This talk is about designing a nanobody against the UPF0102 protein SAMN05660895_0294 from Thermoflavifilum.

The target sequence: MAVHHQTGKEGEMLARQYLEKLGFEILHQNWRDEHREIDIIARKDKLLVFVEVKTRRGYRGGWPEYAIHAKKEADLLTAAQHYLEENPFEGEVRFDVIAIVFDARQQPHVHHIPDALQ

The starting nanobody, numbered straight along the chain: QVQLQESGGGLVQAGGSLRLSCAASGNIFSRDIMGWYRQAPGKEREFVAGIGSTYAIYADSVKGRFTISRDNAKNTVYLQMNSLKPEDTAVYYCAALISRLAKFYWGQGTQVTVSS

A model of the two together, with the target as the first chain:
């Protein structure tokens, strides 16, 4: 089993499982648009959701890439625009964040922020 | 349906300023994202700035020089462009992402030309 960076891969797997438990169908993971990437694209009924997965361990120092509102929002919006151009969808679109936080005992906690790009 | 119409483009000297406006017809709500893209000849259309209900997003190349703002009462979004450079020369397109329709709408574009 090849686990590249255990934290990021664990976080994405947990986010996928969380969405599946809520009844979402996972359409894509790590969908690429040039240098841009959408972590998860999922649907439920007439709702299409673009999901950014953030993973953090209990130690807070030295991980600025956990910033939720940085430049990645512009890339996410641009990638979503290209996706919708190629894949028209009859329904509603939403941008969500799923944050996976591992506590000191390495137990994951899932925090779902629906409609995060408001 | 949503229709977008840009205005305010033109020719300006480097270092100058322009203000673009985009009037929308149709129902646009505060949660819908409005914004500006631009396209220089021979290049792909690129993101410039976007604005939702509570915050704005800027491309790195325009941050600090451009300001996006929104007047929901007039159904209009603005792009104030200061300290313009020749590399800002492009056709500027207004865009709206209408969340309830999962669709981007585009204006016709307005030419901005920045001379040395």
């Amino acid at each position: 089993m090849a686990v590249h960076h255990q934290t990021g891969k664990e976080g994405e797997m947990l986010a996928r499982q969380y969405l599946e438990k809520l009844g979402f169908e996972i359409l894509h993971q790590n969908w690429r648009d040039e240098h841009r990437e959408i972590d998860i694209i999922a649907r439920k009924d007439k709702l299409l959701v673009f999901v950014e997965v953030k993973t953090r361990r209990g130690y807070r120092g030295g991980w600025p890439e956990y910033a939720i509102h940085a430049k990645k929002e512009a890339d996410l919006l641009t990638a979503a625009q290209h996706y919708l151009e190629e894949n028209p969808f009859e329904g509603e679109v939403r941008f969500d964040v799923i944050a996976i936080v591992f506590d000191a005992r390495q137990q994951p906690h899932v925090h779902h922020i629906p409609d995060a790009l408001q | 349906q949503v229709q977008l119409q840009e205005s305010g483009g033109g020719l300006v000297q480097a270092g100058g300023s322009l203000r673009l406006s985009c009037a929308a017809s149709g129902n646009i709500f505060s949660r819908d994202i409005m914004g500006w893209y631009r396209q220089a000849p021979g290049k792909e259309r690129e993101f410039v700035a976007g604005i939702g209900s509570t915050y704005a997003i800027y491309a790195d190349s325009v941050k600090g020089r451009f300001t996006i703002s929104r007047d929901n009462a007039k159904n209009t979004v603005y792009l104030q462009m200061n300290s313009l450079k020749p590399e800002d020369t492009a056709v500027y397109y207004c865009a709206a992402l209408i969340s309830r329709l999962a669709k981007f709408y585009w204006g016709q574009g307005t030419q901005v030309t920045v001379s040395s």

Every structure and every binding outcome I describe is computed, not measured, so whether any of these designs really binds is unknown.

The first step makes two replacements in the binder, R to M at position 31 in CDR1 and Y to N at position 55 in CDR2. The pair ranks worse than the starting design, which remains the current lead. In the lead, R31 forms a salt bridge with the target's D115, and Y55 lies against the target's E73, L117 and Q118. M31 has no charge to offer D115 and only grazes it, while N55 keeps just a slight touch on Q118. T54 also loses its hydrogen bond to the backbone of Q118. A likely reason is the loss of charge pairing and aromatic surface together, though we can't say which matters more.

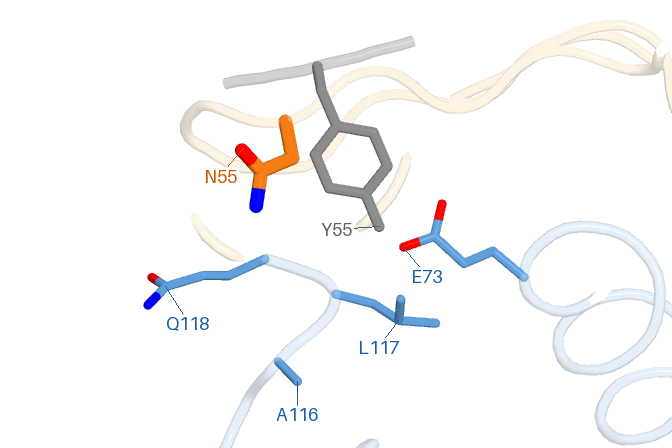
Y to N at position 55, with the old side chain in gray, the new one in orange, and the target's E73, A116, L117 and Q118 in blue. Throughout, dashed lines are the polar contacts of just the one model drawn; the text goes by what most predictions agree on, which may be fewer bonds.

Next come Y to W at position 55 and R to K at position 100, in CDR3. Predicted binding is about the same as the lead's, and the lead stays as it is. W55 still packs against the target's L117 and gains a hydrogen bond to that residue's backbone, but it gives up Y55's contacts with E73 and Q118. K100 rests on the target's E92, just as R100 does. My inference is that both replacements conserve character: one aromatic for another, one positive charge for another.

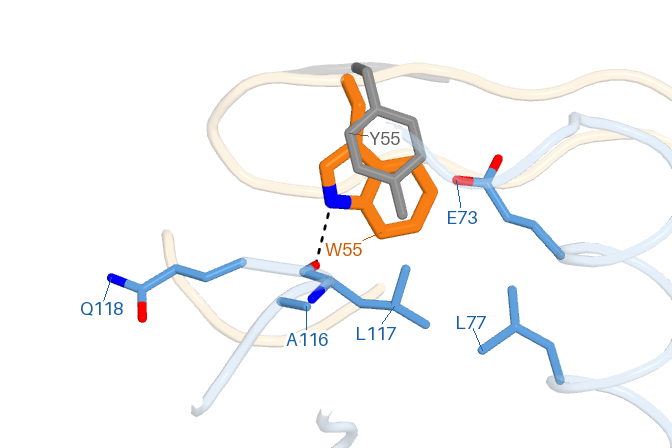
Y to W at position 55, shown with the target's E73, L77, A116, L117 and Q118.

The third step keeps R to K at position 100 but pairs it with I to L at position 33, in CDR1. This one is far inferior by the score, and the lead doesn't change. In the lead, I33 packs against the target's L77. For the variant, the model can't settle on a trustworthy placement, so there are no new contacts to read. Since K100 is tolerated in the previous step, suspicion falls on L33. Leucine is just as greasy as isoleucine but shaped differently, so the fit against L77 may be demanding.

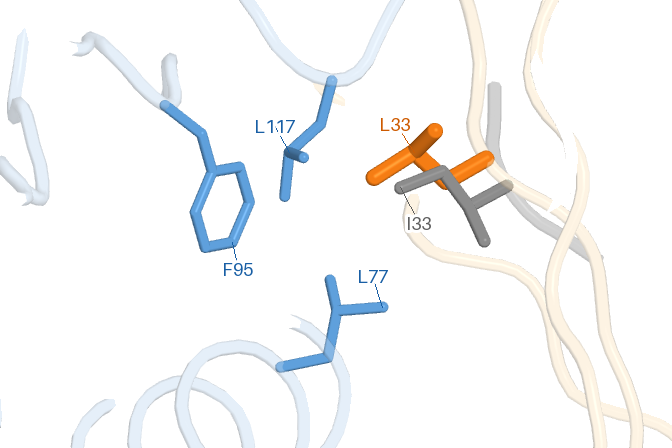
I to L at position 33, shown with the target's L77, F95 and L117.

Now we try Y to V at position 55 together with F to L at position 104, in CDR3. The combination is predicted to destabilize the complex badly, so the lead is kept. F104 is a broad contact in the lead, covering the target's L77, Q81 and L84, while Y55 covers E73, L117 and Q118. Both replacements are smaller and neither is aromatic, so lost contact area is a reasonable guess. The variant's pose is too uncertain to show where that loss falls.

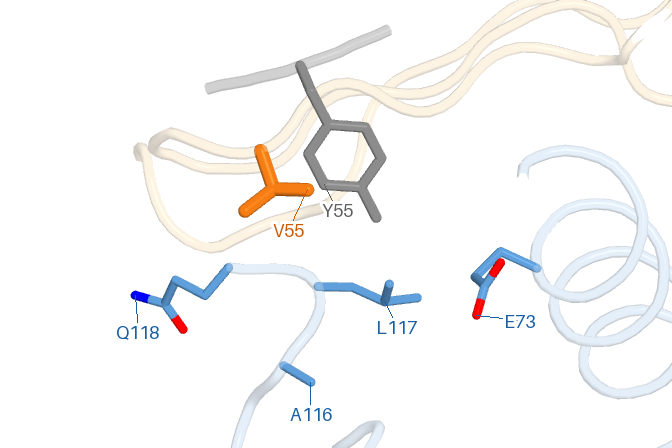
Y to V at position 55, shown with the target's E73, A116, L117 and Q118.

Staying in CDR3, the next step combines A to I at position 102 with F to Q at position 104. It ranks far worse, and the lead holds. A102 is small and closely surrounded: it packs against the target's F89, E92 and V93, and its backbone shares a hydrogen bond with the backbone of G91. Isoleucine may be too bulky there, and glutamine puts a polar group where F104 meets the leucines L77 and L84. Again, the model offers no dependable pose, so the two effects can't be separated.

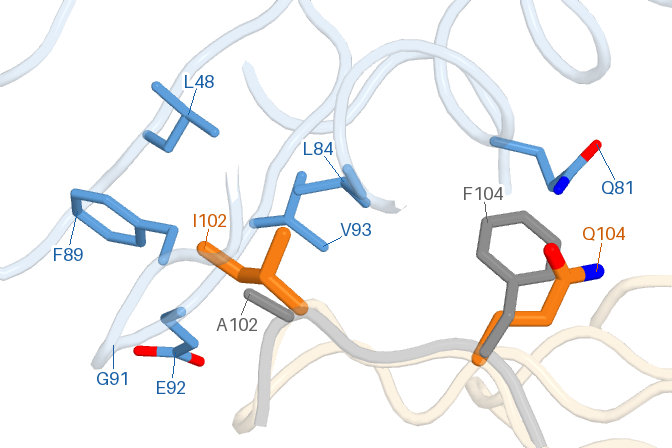
A to I at position 102 and F to Q at position 104, laid onto the earlier design's pose, with the target's L48, Q81, L84, F89, G91, E92 and V93.

Step six turns to CDR2, with T to V at position 54 and Y to I at position 55. The pair is superior by the score and becomes the current lead, so both replacements carry forward. T54's side chain had bonded to the backbone of the target's Q118; V54 now reaches Q118 backbone to backbone. I55 does the same, and still packs against L117 and Q118, though it lets go of E73. Nearby, I57 picks up L117, I33 picks up F95, and S53 gains a hydrogen bond to Q118. The likely gain is a greasier loop held to the target's tail by its backbone, but the two replacements share the credit.

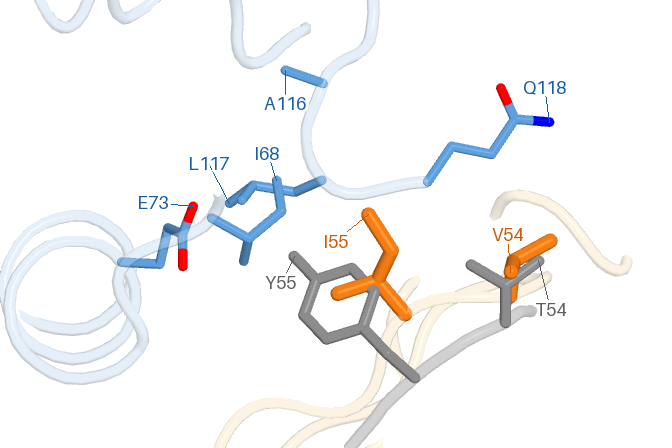
T to V at position 54 and Y to I at position 55, shown with the target's I68, E73, A116, L117 and Q118.

Building on that, we take S to R at position 53 and A to I at position 56, both in CDR2. Predicted binding is stronger again, and these two join the current lead. S53 already hydrogen-bonds to the target's Q118; R53 keeps that bond and also packs along the same residue. Position 56 has no lasting contact with the target before or after. Elsewhere, Y37 in the framework gains a hydrogen bond to T78, while I33 loses F95 and I57 loses L117. Arginine's longer reach over Q118 is a plausible contributor, though I56 can't be ruled out.

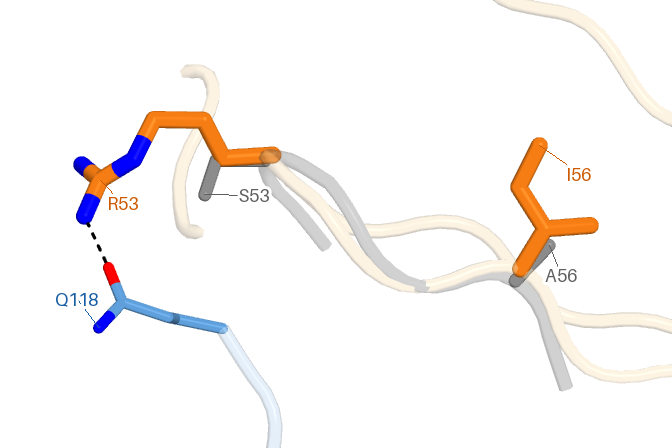
S to R at position 53 and A to I at position 56, shown with the target's Q118.

The eighth step replaces I with P at position 55 and I with V at position 57. The result is predicted to be far less stable than the lead, which stands. P55 loses everything I55 had: its packing on the target's L117 and Q118 and its backbone hydrogen bond with Q118. V57 still packs against E73. The damage spreads, with I33 leaving L77 and Y37 leaving T78, even as R31 finds a salt bridge with E92. Proline has no backbone hydrogen to give, which probably suits this position poorly.

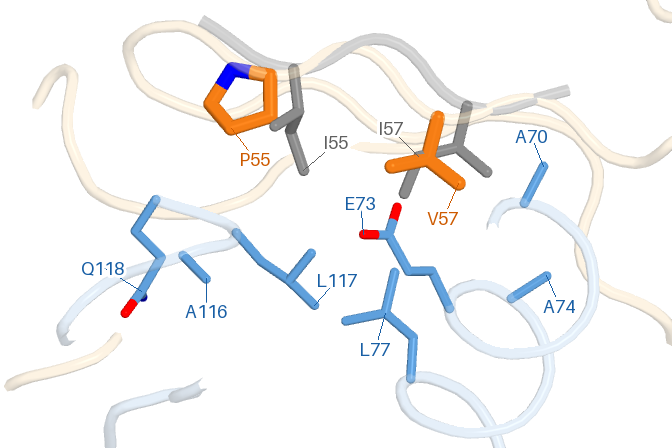
I to P at position 55 and I to V at position 57, shown with the target's A70, E73, A74, L77, A116, L117 and Q118.

Here the replacements are I to Y at position 55, back to the starting residue, and S to E at position 99, in CDR3. The variant ranks far worse, and the lead is unchanged. Y55 looks comfortable: it keeps I55's contacts with the target's L117 and Q118 and adds I68. E99 keeps S99's backbone hydrogen bond with V93 and even gains one to Q118, but it brings a negative charge close to the target's D115. That repulsion is a fair suspect. R53 also loses its hydrogen bond to Q118.

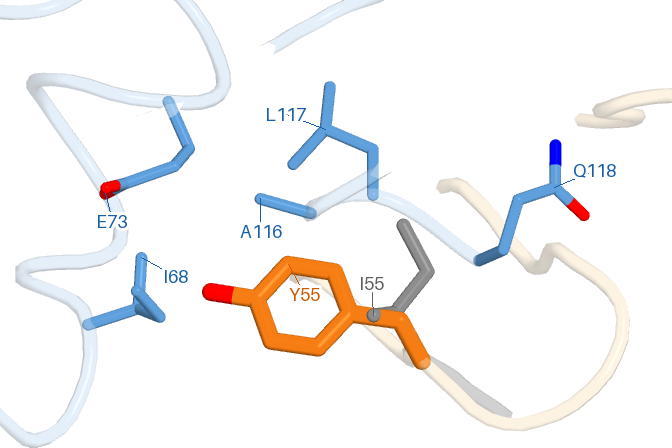
I to Y at position 55, shown with the target's I68, E73, A116, L117 and Q118.

Step ten pairs G to P at position 52, in CDR2, with F to L at position 104. By the score it is much inferior, so nothing carries forward. G52 only brushes the target's Q118, whereas F104 packs against Q81 and L84. No reliable pose comes back for the variant. Proline is far stiffer than glycine, and leucine lacks phenylalanine's aromatic ring; either could hurt. Leucine at 104 has now appeared in two strongly disfavored pairs with different partners.

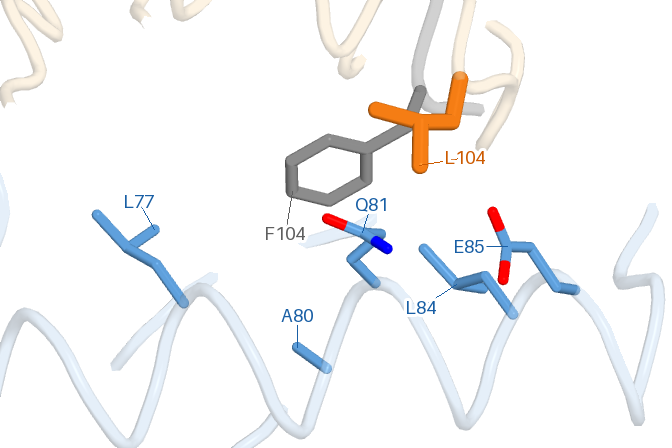
F to L at position 104, shown with the target's L77, A80, Q81, L84 and E85.

Two loops change next: R to Y at position 31 and S to W at position 99. Predicted binding is far weaker, and the lead survives. R31 is again the partner of the target's D115 in a salt bridge, and S99 holds V93 backbone to backbone. Tyrosine can't supply the positive charge, and tryptophan is vastly larger than serine. Those are sensible suspicions, but the modelled placement is too unsure to confirm either.

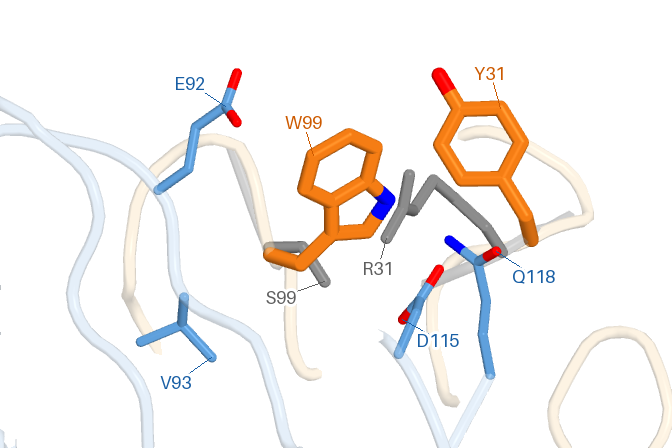
R to Y at position 31 and S to W at position 99, shown with the target's E92, V93, D115 and Q118.

Then come I to L at position 33, seen once before, and L to E at position 97, in CDR3. Together they are predicted to destabilize the complex severely, and the lead remains. L97 sits on the target's V93 and F95, a greasy patch, while I33 packs against L77. Putting a charged glutamate on that patch probably costs a good deal. L33 may add to the harm, and with no trustworthy pose we can't divide the blame.

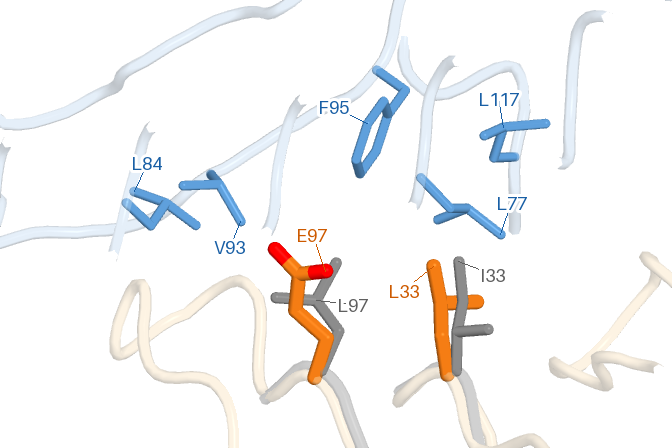
I to L at position 33 and L to E at position 97, laid onto the earlier design's pose, with the target's L77, L84, V93, F95 and L117.

This step takes I to V at position 28, in CDR1, and L to E at position 101, in CDR3. It ranks better than the lead, so both replacements are carried forward in a new current lead. Yet the contacts hardly move. Position 28 has no lasting contact with the target in either version, and position 101 only skims F89 and G91, as leucine and as glutamate alike. The contacts don't explain the gain, and I'd rather leave it there than invent a story.

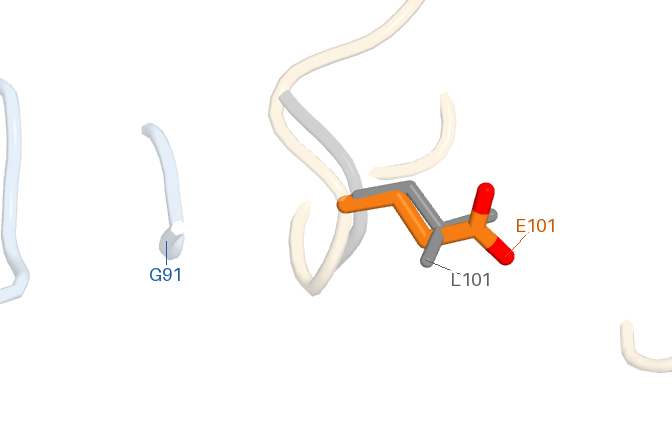
L to E at position 101, shown with the target's G91.

From that lead we try R to H at position 53 and A to V at position 102. The pair is far inferior by the score, and the lead stays put. R53 bonds to and packs on the target's Q118; histidine is shorter. A102 nestles against F89, E92 and V93, with its backbone bonded to G91. Valine adds only a little bulk, but perhaps more than this spot allows. The model gives no firm pose, so both positions remain under suspicion.

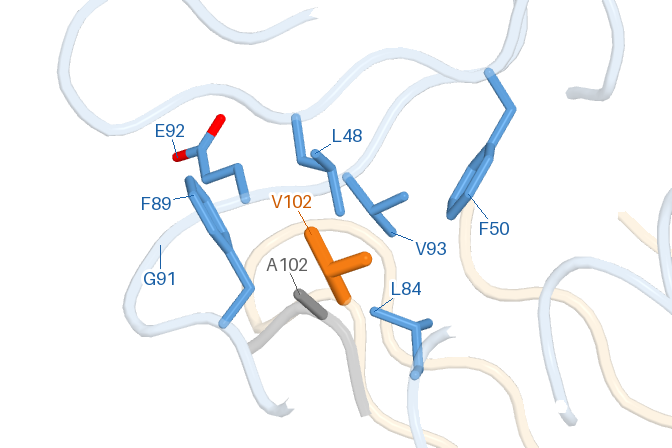
A to V at position 102, laid onto the earlier design's pose, with the target's L48, F50, L84, F89, G91, E92 and V93.

Now I to V at position 33 and F to Y at position 104, two modest-looking replacements. Predicted binding nevertheless drops a long way, and the lead is retained. I33 currently packs on the target's L77 and L117, and F104 on L77, Q81 and L84. Valine is slightly smaller than isoleucine, and tyrosine adds a polar hydroxyl to a largely greasy contact. Either might matter, but the variant's pose is too doubtful to tell us.

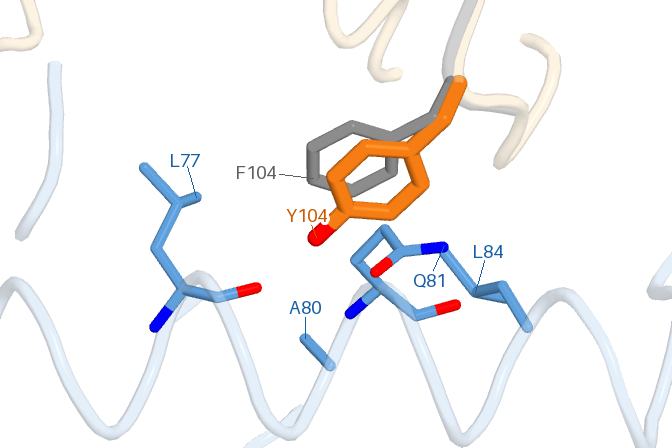
F to Y at position 104, laid onto the earlier design's pose, with the target's L77, A80, Q81 and L84.

Two neighbors in CDR3 change here, S to G at position 99 and R to S at position 100. The design ranks far worse than the lead, which we keep. On paper little happens: G99 retains the backbone hydrogen bond with the target's V93, and S100 skims G91 and E92 much as R100 does. Only Y37's hydrogen bond to T78 disappears. That seems too small for so large a drop, so the contacts leave this result mostly unexplained.

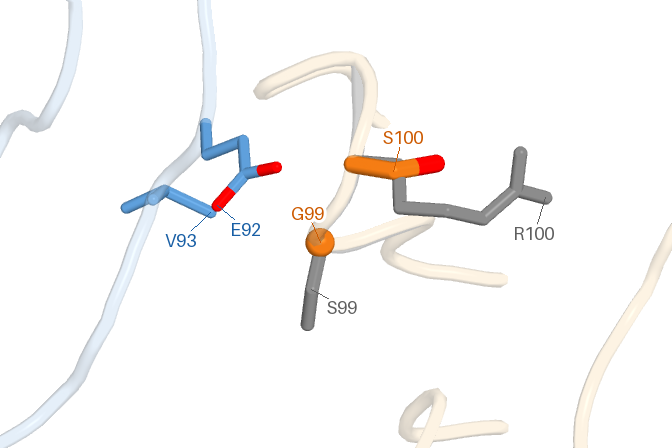
S to G at position 99 and R to S at position 100, shown with the target's E92 and V93.

Next are I to P at position 57, in CDR2, and R to Y at position 100. The outcome is worse than the lead, though not drastically, and the lead stands. I57 packs on the target's E73 and A74; P57 keeps only E73. Y100 grazes G91 and E92 as R100 does. Around them the contacts reshuffle: R31 gains hydrogen bonds to Q118, while R53 and V54 lose theirs and I33 trades L117 for Q118. Less greasy contact at 57 may be part of the cost.

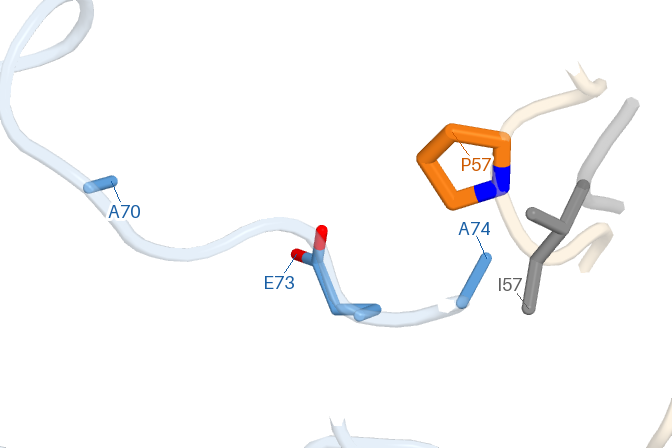
I to P at position 57, shown with the target's A70, E73 and A74.

We come to I to H at position 33 and A to W at position 102. The complex is predicted to be much less stable, and the lead is not replaced. I33 faces the target's leucines L77 and L117, where a polar histidine looks out of place. A102 sits closely against F89, E92 and V93, where tryptophan brings far more bulk than alanine. Both explanations are plausible, and without a confident pose neither can be singled out.

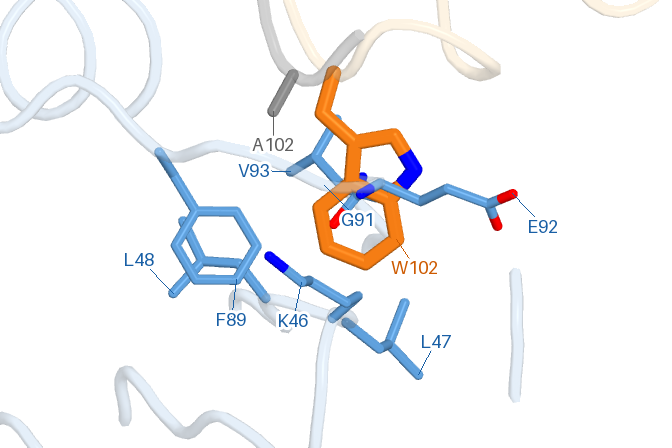
A to W at position 102, laid onto the earlier design's pose, with the target's K46, L47, L48, F89, G91, E92 and V93.

So the best design overall is the lead from the step with V28 and E101. It also carries R53, V54, I55 and I56, and it ranks far better than the starting nanobody, with a confidently predicted interface.

The final sequence: QVQLQESGGGLVQAGGSLRLSCAASGNVFSRDIMGWYRQAPGKEREFVAGIGRVIIIYADSVKGRFTISRDNAKNTVYLQMNSLKPEDTAVYYCAALISREAKFYWGQGTQVTVSS

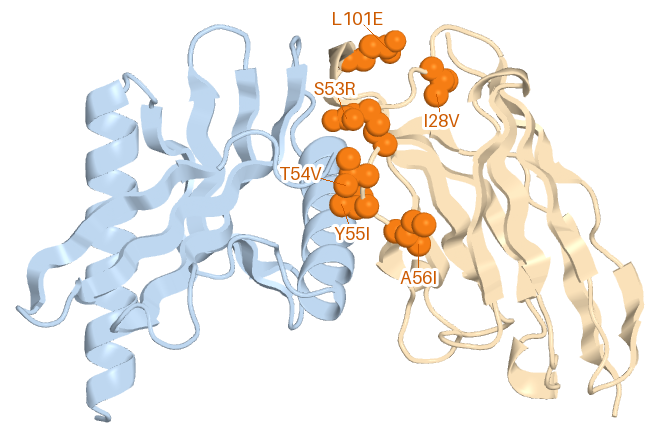
The whole final complex, with the target in pale blue, the binder in pale orange, and the side chains that differ from the start as orange spheres.

What does this target want from a binder? The predictions favor greasy side chains over its greasy surface: I33 on L77 and L117, L97 on V93 and F95, and F104 across L77, Q81 and L84. Leucine, valine and histidine at 33, and leucine, glutamine and tyrosine at 104, all appear only in strongly disfavored pairs. Position 102 seems to want something as small as alanine, since valine, isoleucine and tryptophan all fare badly in company.

At the target's tail, the favored CDR2 has R53, V54 and I55 gathered around Q118, with I55 also on L117. Position 55 accepts tryptophan in one neutral pair, but asparagine and proline look like poor choices. I57 is best left greasy. A positive charge at 31 suits D115, and acid at 99 is a risk near that same residue. Serine at 99 is the safest choice on this evidence, although its backbone bond alone doesn't secure a good result. At 100, lysine appears tolerable in place of arginine. Most of these replacements were made in pairs, so treat each lesson as a strong hint from a model, and test it singly where you can.